# Fitting a minibinder to a DUF306 sheet

How does a small protein grip a surface that is both greasy and charged? The site on this DUF306 domain-containing protein from Hydrogenophaga mixes exposed hydrophobic groups with arginines and glutamates. A binder must cover the former while leaving the charges paired or in water.

Target sequence: MTRPLNLRRRHVLLALPLTAAGCAGLSAAPAPVLVGTEWRLESLGGKDLPASSQASLTFPESGRVAGNASCNRFFGTYTQTGQKLSFSQMGSTRMACIGPAAEQETRYLAALQKATGFEVDGGRLILRLSGQEPPLRFSRVR

Starting binder, 66 residues: QQQVGGFTRFTDKDGWIVDISKKSGFVFIIDPDGQPYDWFRLDIDRPLTEKEMRRIFRKTIKKAKQ

In silico complex, binder last:
Amino acid sequence: MTRPLNLRRRHVLLALPLTAAGCAGLSAAPAPVLVGTEWRLESLGGKDLPASSQASLTFPESGRVAGNASCNRFFGTYTQTGQKLSFSQMGSTRMACIGPAAEQETRYLAALQKATGFEVDGGRLILRLSGQEPPLRFSRVR
Amino acid sequence: QQQVGGFTRFTDKDGWIVDISKKSGFVFIIDPDGQPYDWFRLDIDRPLTEKEMRRIFRKTIKKAKQ
Repeated sequence: MTRPLNLRRRHVLLALPLTAAGCAGLSAAPAPVLVGTEWRLESLGGKDLPASSQASLTFPESGRVAGNASCNRFFGTYTQTGQKLSFSQMGSTRMACIGPAAEQETRYLAALQKATGFEVDGGRLILRLSGQEPPLRFSRVR
Repeated sequence: QQQVGGFTRFTDKDGWIVDISKKSGFVFIIDPDGQPYDWFRLDIDRPLTEKEMRRIFRKTIKKAKQ
């Protein structure tokens, strides 16, 4: 008698979530789609960033990634298999950068190189990192 | 020119590469050594035409070589 009711129906009935119908069906629990999305970095190294932070991540086309690292712009490629994700061929512009922004940029770009997977949950993107490091957390911009 | 992951790729005689997304307006620039050089996004309200992309390519290369 302790068992609460059936939990989830096995079906991807959630592909047509009735409870989310009130939102014009936009927030169904879908396969994670990155293309066309833009994200602001909210957490790095387990610490929240200020709301004024310019660090970002965007996926303009399949296999292509770009963003701002704080001082410099960067871009590269990514591969995705299910919820596994890795970045490669990353490079950045070479503007002179000092102080806390330079430290943040260095740490952010280094963290991206450690990405192994991701989750998308409504307005949030979570990048899992190797080596038991705190994940990168993002909020949706577009 | 060729298609690379949804981008149209332009290459000049010196080995510079400019990838342009006609739909998103993203422009990636790769130097002759194959290193990322810069990127920017054009503020567009419709897909770029072929002529527009060629003009963007020429302007981008001219600026990159300054």

Every structure and outcome here comes from prediction rather than measurement.

Initially, binder Phe26, Phe28 and Trp39 cover a patch spanning target Thr58, Pro60, Ala66 and Phe75. Binder Asp19, Asp38 and Arg41 form salt bridges with target Arg64, Arg73 and Glu38, respectively. Each variant mutates the working design, meaning the best binder so far, and replaces it only by scoring above it.

## 1. G6R/S24G/Y37K

What happens when a loop and strand 5 gain positive charges and another loop gains glycine?

Result: Predicted affinity decreases. Binder Arg6 makes a backbone hydrogen bond to target Glu61, while Gly24 and Lys37 offer little contact. Target Thr58 now meets binder Trp39 instead of Phe26, possibly a poor exchange.

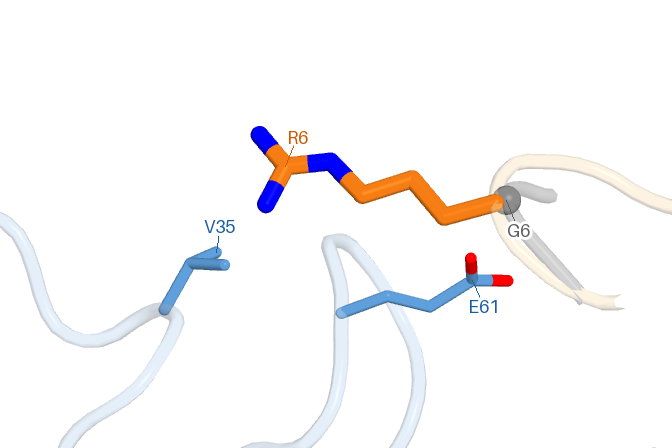
G6R near target Val35 and Glu61, with the old side chain gray, the new one orange and target residues blue. Here and below, any dashes link polar atoms that lie close in one sampled model; the description keeps to bonds found in a majority of the models.

## 2. F26W/I29L/P36L

How about a larger ring on strand 4, together with two leucines?

Result: The variant scores far below the start. No reliable complex emerges. Binder Phe26 had rested against target Thr58 and Pro60, and binder Pro36 against target Phe75 and Gly91, so bulkier replacements may fit badly.

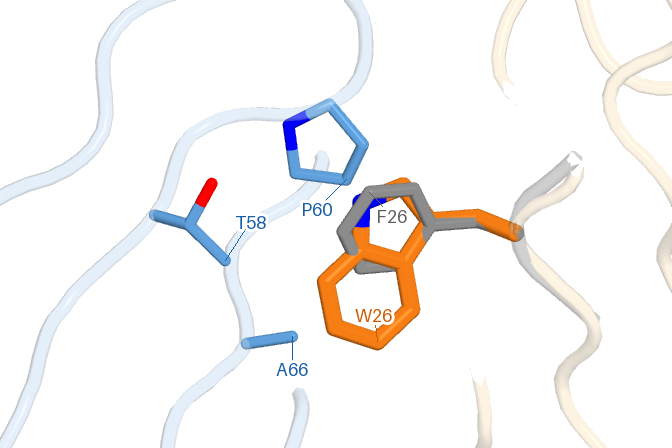
F26W overlaid on the earlier pose, beside target Thr58, Pro60 and Ala66.

## 3. F26Y/I30F/K62R

What if strand 4 gains a hydroxyl and a ring, while a helix lysine becomes arginine?

Result: Predicted affinity increases, making this the working design. The binder shifts, and its Tyr26 keeps the old packing while hydrogen bonding to target Glu38 and Thr58. Binder Phe30 offers target Phe75 a broader face than isoleucine did, while binder Arg62 has no lasting contact. Either aromatic mutation could explain the gain.

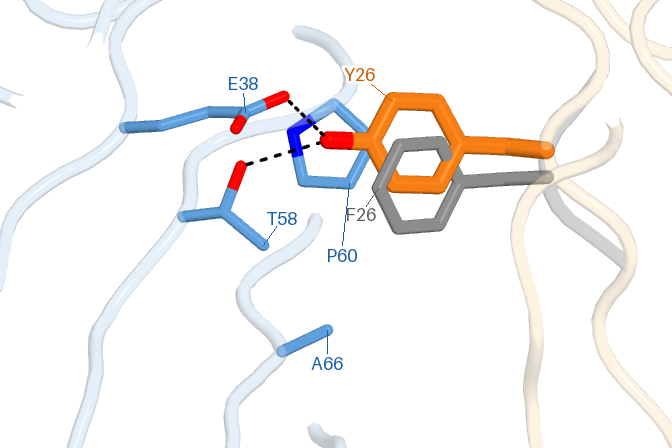
F26Y among target Glu38, Thr58, Pro60 and Ala66.

## 4. Y26F/Q35R

What follows from removing that hydroxyl and putting arginine in a loop?

Result: This variant scores above the working design and replaces it. Binder Phe26 gives up the hydrogen bonds but still covers target Thr58 and Pro60. Binder Arg35, replacing a glutamine with no regular partner, lies near target Arg94. Like charges should repel, so these contacts leave the gain unexplained.

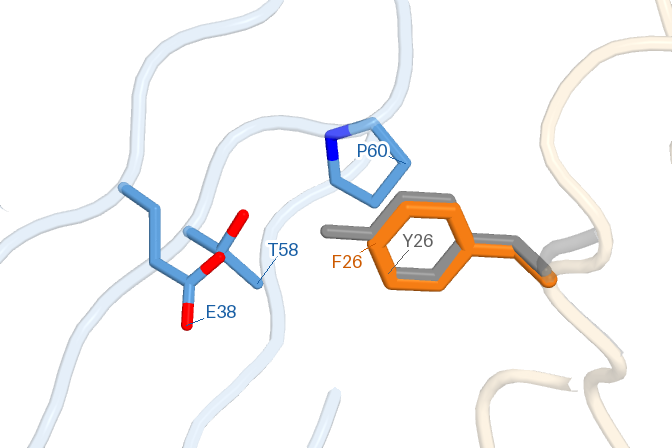
Y26F beside target Glu38, Thr58 and Pro60.

## 5. G5S/R35Q/R55K

Suppose glutamine returns, with a loop serine and a conservative helix swap?

Result: Predicted affinity decreases sharply. The binder moves, and its Gly6 loses a backbone hydrogen bond to target Glu61, which binder Ser21 now engages. Binder Gln35 only grazes target Arg94, and binder Lys55 stays out of contact. Serine may restrict the loop, though its effect is not isolated.

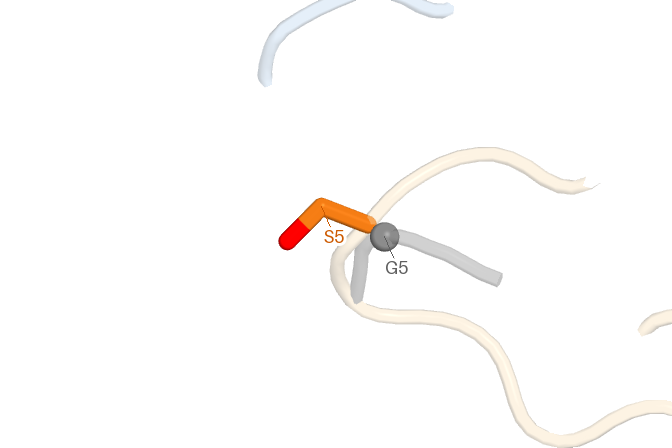
G5S, with no target residue close enough to be drawn.

## 6. F26W/F30T/D38E

How do a larger ring, a small polar residue and a longer acid fare together?

Result: They score far below the working design, with no dependable pose. The mutations alter side chains that met target Pro60, Phe75 and Arg73, respectively, so disturbed packing and disturbed charge pairing are both plausible.

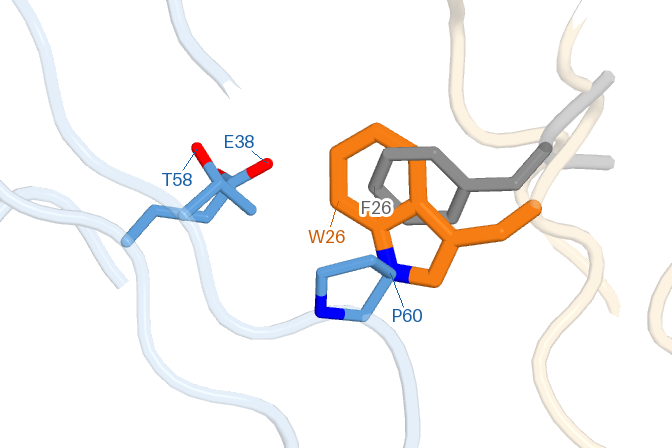
F26W near target Glu38, Thr58 and Pro60.

## 7. P36A/D38L/R41G

What if strand 5 sheds two charges and the preceding proline becomes alanine?

Result: Predicted affinity decreases greatly, and the binder's placement becomes uncertain. Leucine and glycine cannot form the former salt bridges to target Arg73 and Glu38, and alanine offers target Phe75 less surface than proline. Any of these may contribute.

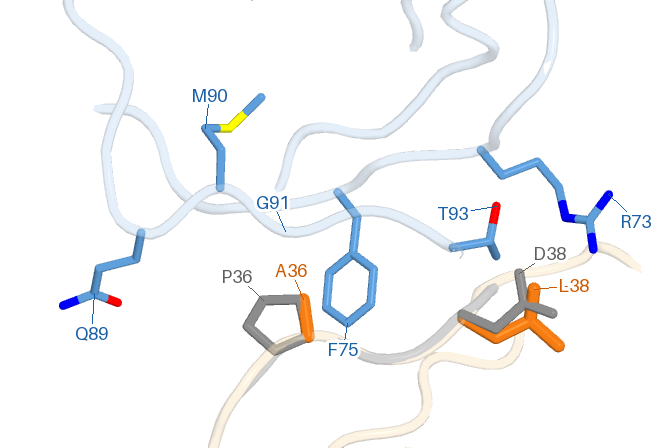
P36A/D38L overlaid on the earlier pose, near target Arg73, Phe75, Gly91 and Thr93.

## 8. F30L/D38L

How does leucine serve in place of both a ring and an acid?

Result: The variant scores far below the working design. Binder Leu30 still meets target Phe75. Binder Leu38 lies against target Arg73 without balancing its charge, and the packing with target Thr93 is gone. The missing salt bridge is a likely cost, though the lost ring may also matter.

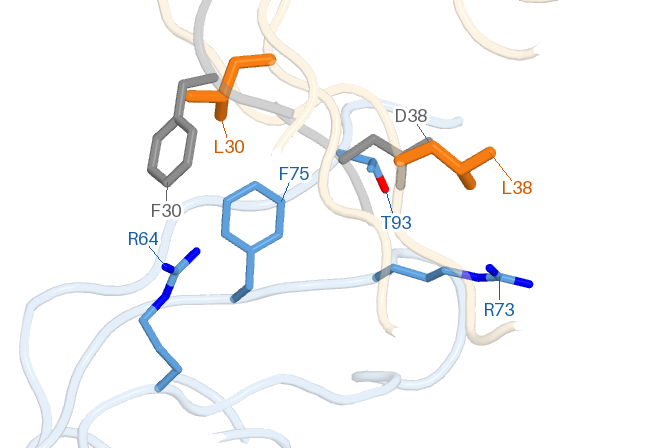
F30L/D38L with target Arg64, Arg73, Phe75 and Thr93.

## 9. F26I/I29V/P36L

What do branched aliphatic side chains do in strand 4 and the following loop?

Result: Predicted affinity decreases steeply, leaving no trustworthy pose to inspect. As in variant 2, the binder replaces both Phe26 and Pro36, which had covered target Pro60 and Phe75. Hydrophobicity alone seems insufficient; shape probably counts too.

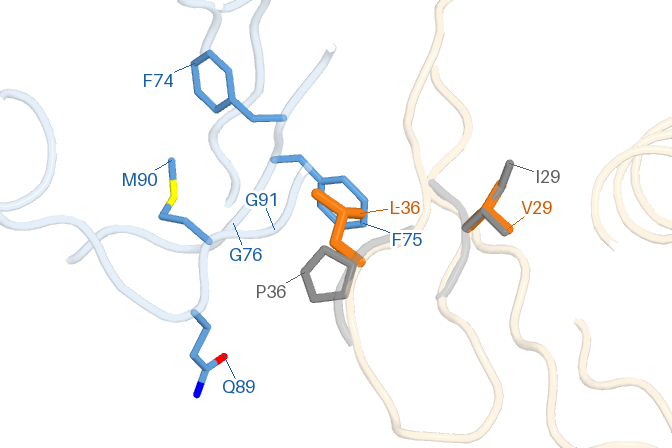
I29V/P36L overlaid on the earlier pose, near target Phe74, Phe75 and Gly91.

## 10. K23R/R35Q

What happens when one loop gains an arginine and another gives one up?

Result: This scores below the working design. Binder position 23 has no stable contact either way. Binder Gln35 skims target Arg94, and binder Trp39 loses its packing with target Phe74. Arg35 may therefore help indirectly, despite its charge.

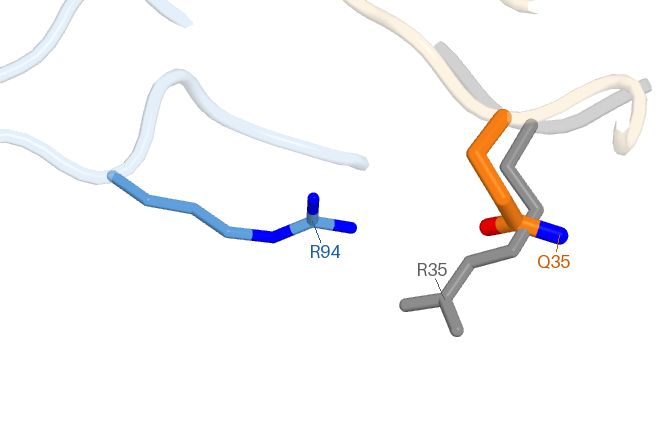
R35Q beside target Arg94.

## 11. V4F/I29Q

What about a ring on strand 1 and an amide on strand 4?

Result: Predicted affinity decreases. Before and after, binder position 4 only brushes target Glu61 and Arg64, as binder position 29 does target Phe75. The contacts offer no explanation, though losing two β-branched residues might weaken the binder's sheet.

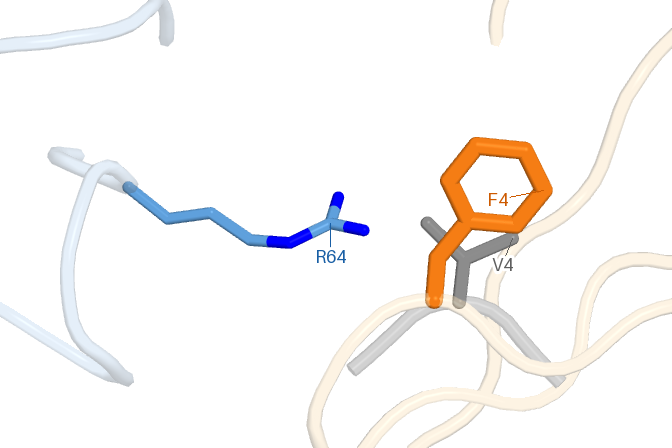
V4F near target Arg64.

## 12. G6N/F30Y

Suppose a loop glycine becomes asparagine and a strand 4 ring gains a hydroxyl?

Result: The pair scores below the working design. Binder Asn6 keeps the backbone hydrogen bond to target Glu61, and binder Tyr30 stays against target Phe75. The added polar groups find no new target partners, but the cause remains unclear.

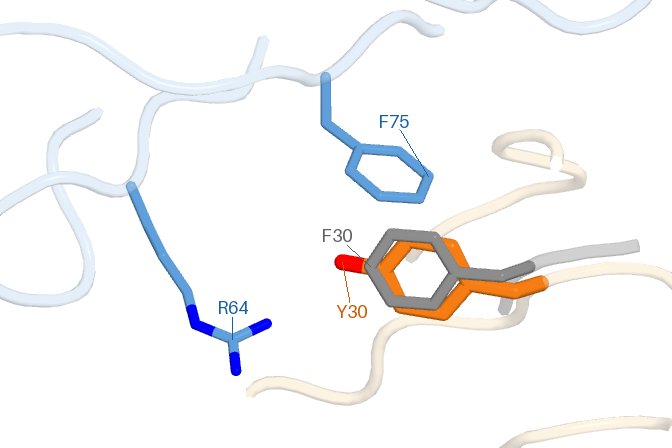
F30Y with target Arg64 and Phe75.

## 13. F7L/F26A/P36R

What comes of shrinking two phenylalanines and turning a loop proline into arginine?

Result: Predicted affinity decreases. Binder Leu7 keeps its predecessor's partners, and Arg36 lies along target Phe75, Gly76 and Gly91. In the shifted pose, binder Ala26 no longer reaches target Thr58, and binder Phe28 leaves target Ala66, suggesting poorer coverage of the patch.

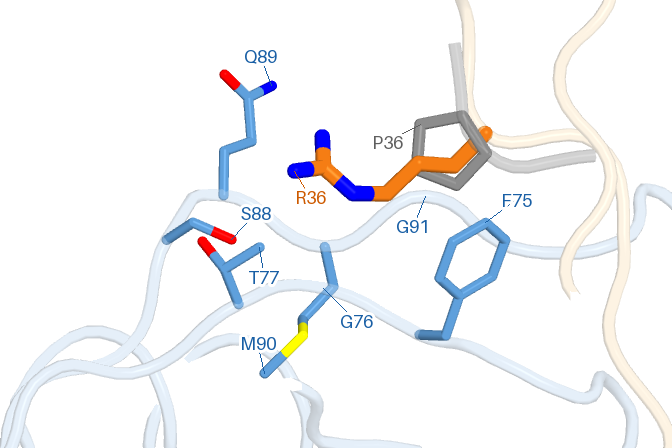
P36R near target Phe75, Gly76 and Gly91.

## 14. V4F/R35N

How does the strand 1 ring fare alongside a short loop amide?

Result: The variant scores far below the working design. Binder Phe4 gains a backbone hydrogen bond to target Arg64, but binder Asp19 stops packing against that arginine. Binder Asn35 hardly reaches target Arg94. As in variants 5 and 10, replacing binder Arg35 accompanies lost packing between binder Trp39 and target Phe74, a possible shared cost.

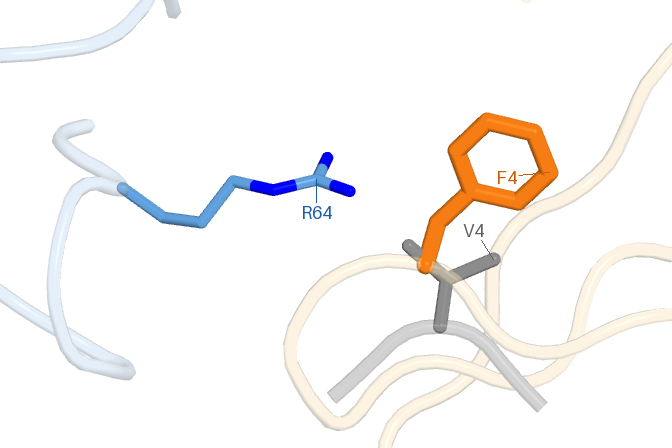
V4F beside target Arg64.

## 15. F26R/F30Y

What if strand 4 carries a positive charge and a tyrosine?

Result: Predicted affinity decreases by a wide margin. Binder Tyr30 still meets target Phe75, but binder Arg26 holds target Pro60 without Thr58. The binder shifts, and its Trp39 loses both packing with target Phe74 and a backbone hydrogen bond to target Arg73. A flexible, charged chain seems a poor substitute for the ring.

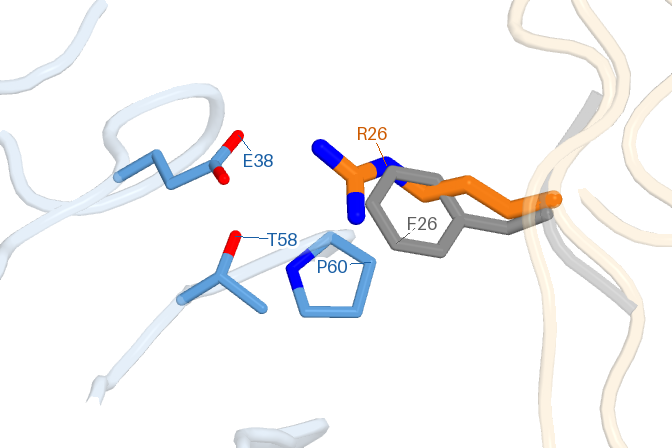
F26R among target Glu38, Thr58 and Pro60.

## 16. F26V/F30H

And what do valine and histidine do at those positions?

Result: They score far below the working design. Binder His30 remains against target Phe75, while binder Val26 retains target Pro60 but loses Thr58. The pose changes, breaking binder Gly6's hydrogen bond to target Glu61. Reduced hydrophobic coverage may contribute, but size at position 26 cannot explain everything, since the alanine variant suffers less.

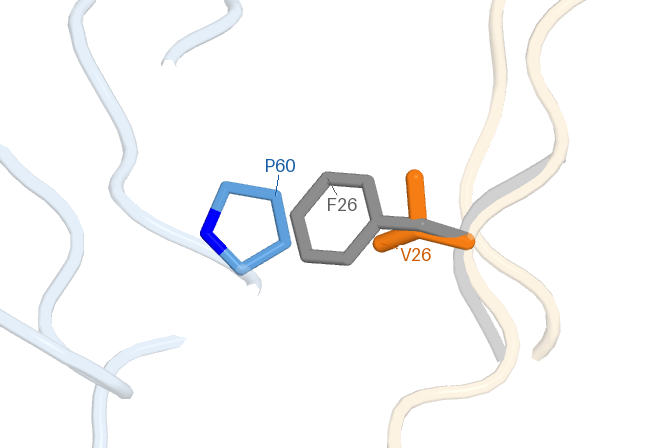
F26V beside target Pro60.

## What does this target want?

The best design is variant 4, which carries I30F/Q35R/K62R and scores far above the start.

Final sequence: QQQVGGFTRFTDKDGWIVDISKKSGFVFIFDPDGRPYDWFRLDIDRPLTEKEMRRIFRKTIRKAKQ

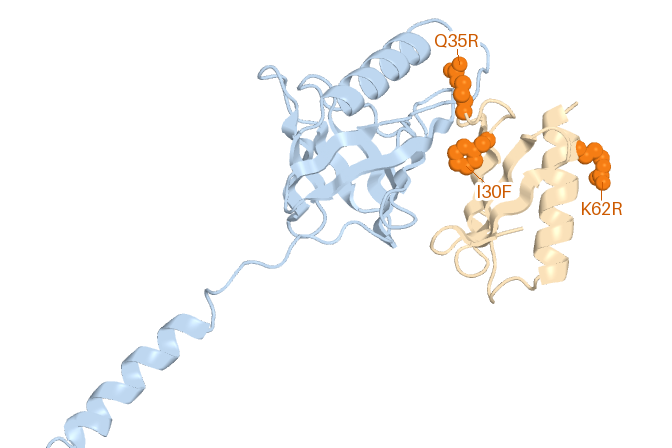
The final complex, with the target pale blue, the binder pale orange and side chains differing from the start as orange spheres.

The predictions favor an aromatic binder face: Phe26 over target Thr58 and Pro60, and Phe28, Phe30 and Pro36 around target Phe75. Tyrosine also appears acceptable at binder position 26. Binder Trp39 adds packing and hydrogen bonds to the backbone of target Gly67 and Phe74, although neither it nor binder Phe28 is tested by mutation.

Around that face, they favor paired charges: binder Asp19 with target Arg64, binder Asp38 with target Arg73, and binder Arg41 with target Glu38. They also favor keeping the binder's Gly5, Gly6 and, for unclear reasons, Arg35.

They disfavor tryptophan or nonaromatic residues at binder position 26, smaller or more polar residues at 30, and replacement of Pro36 or Asp38. Because the mutations always come in groups, each of these preferences remains an inference.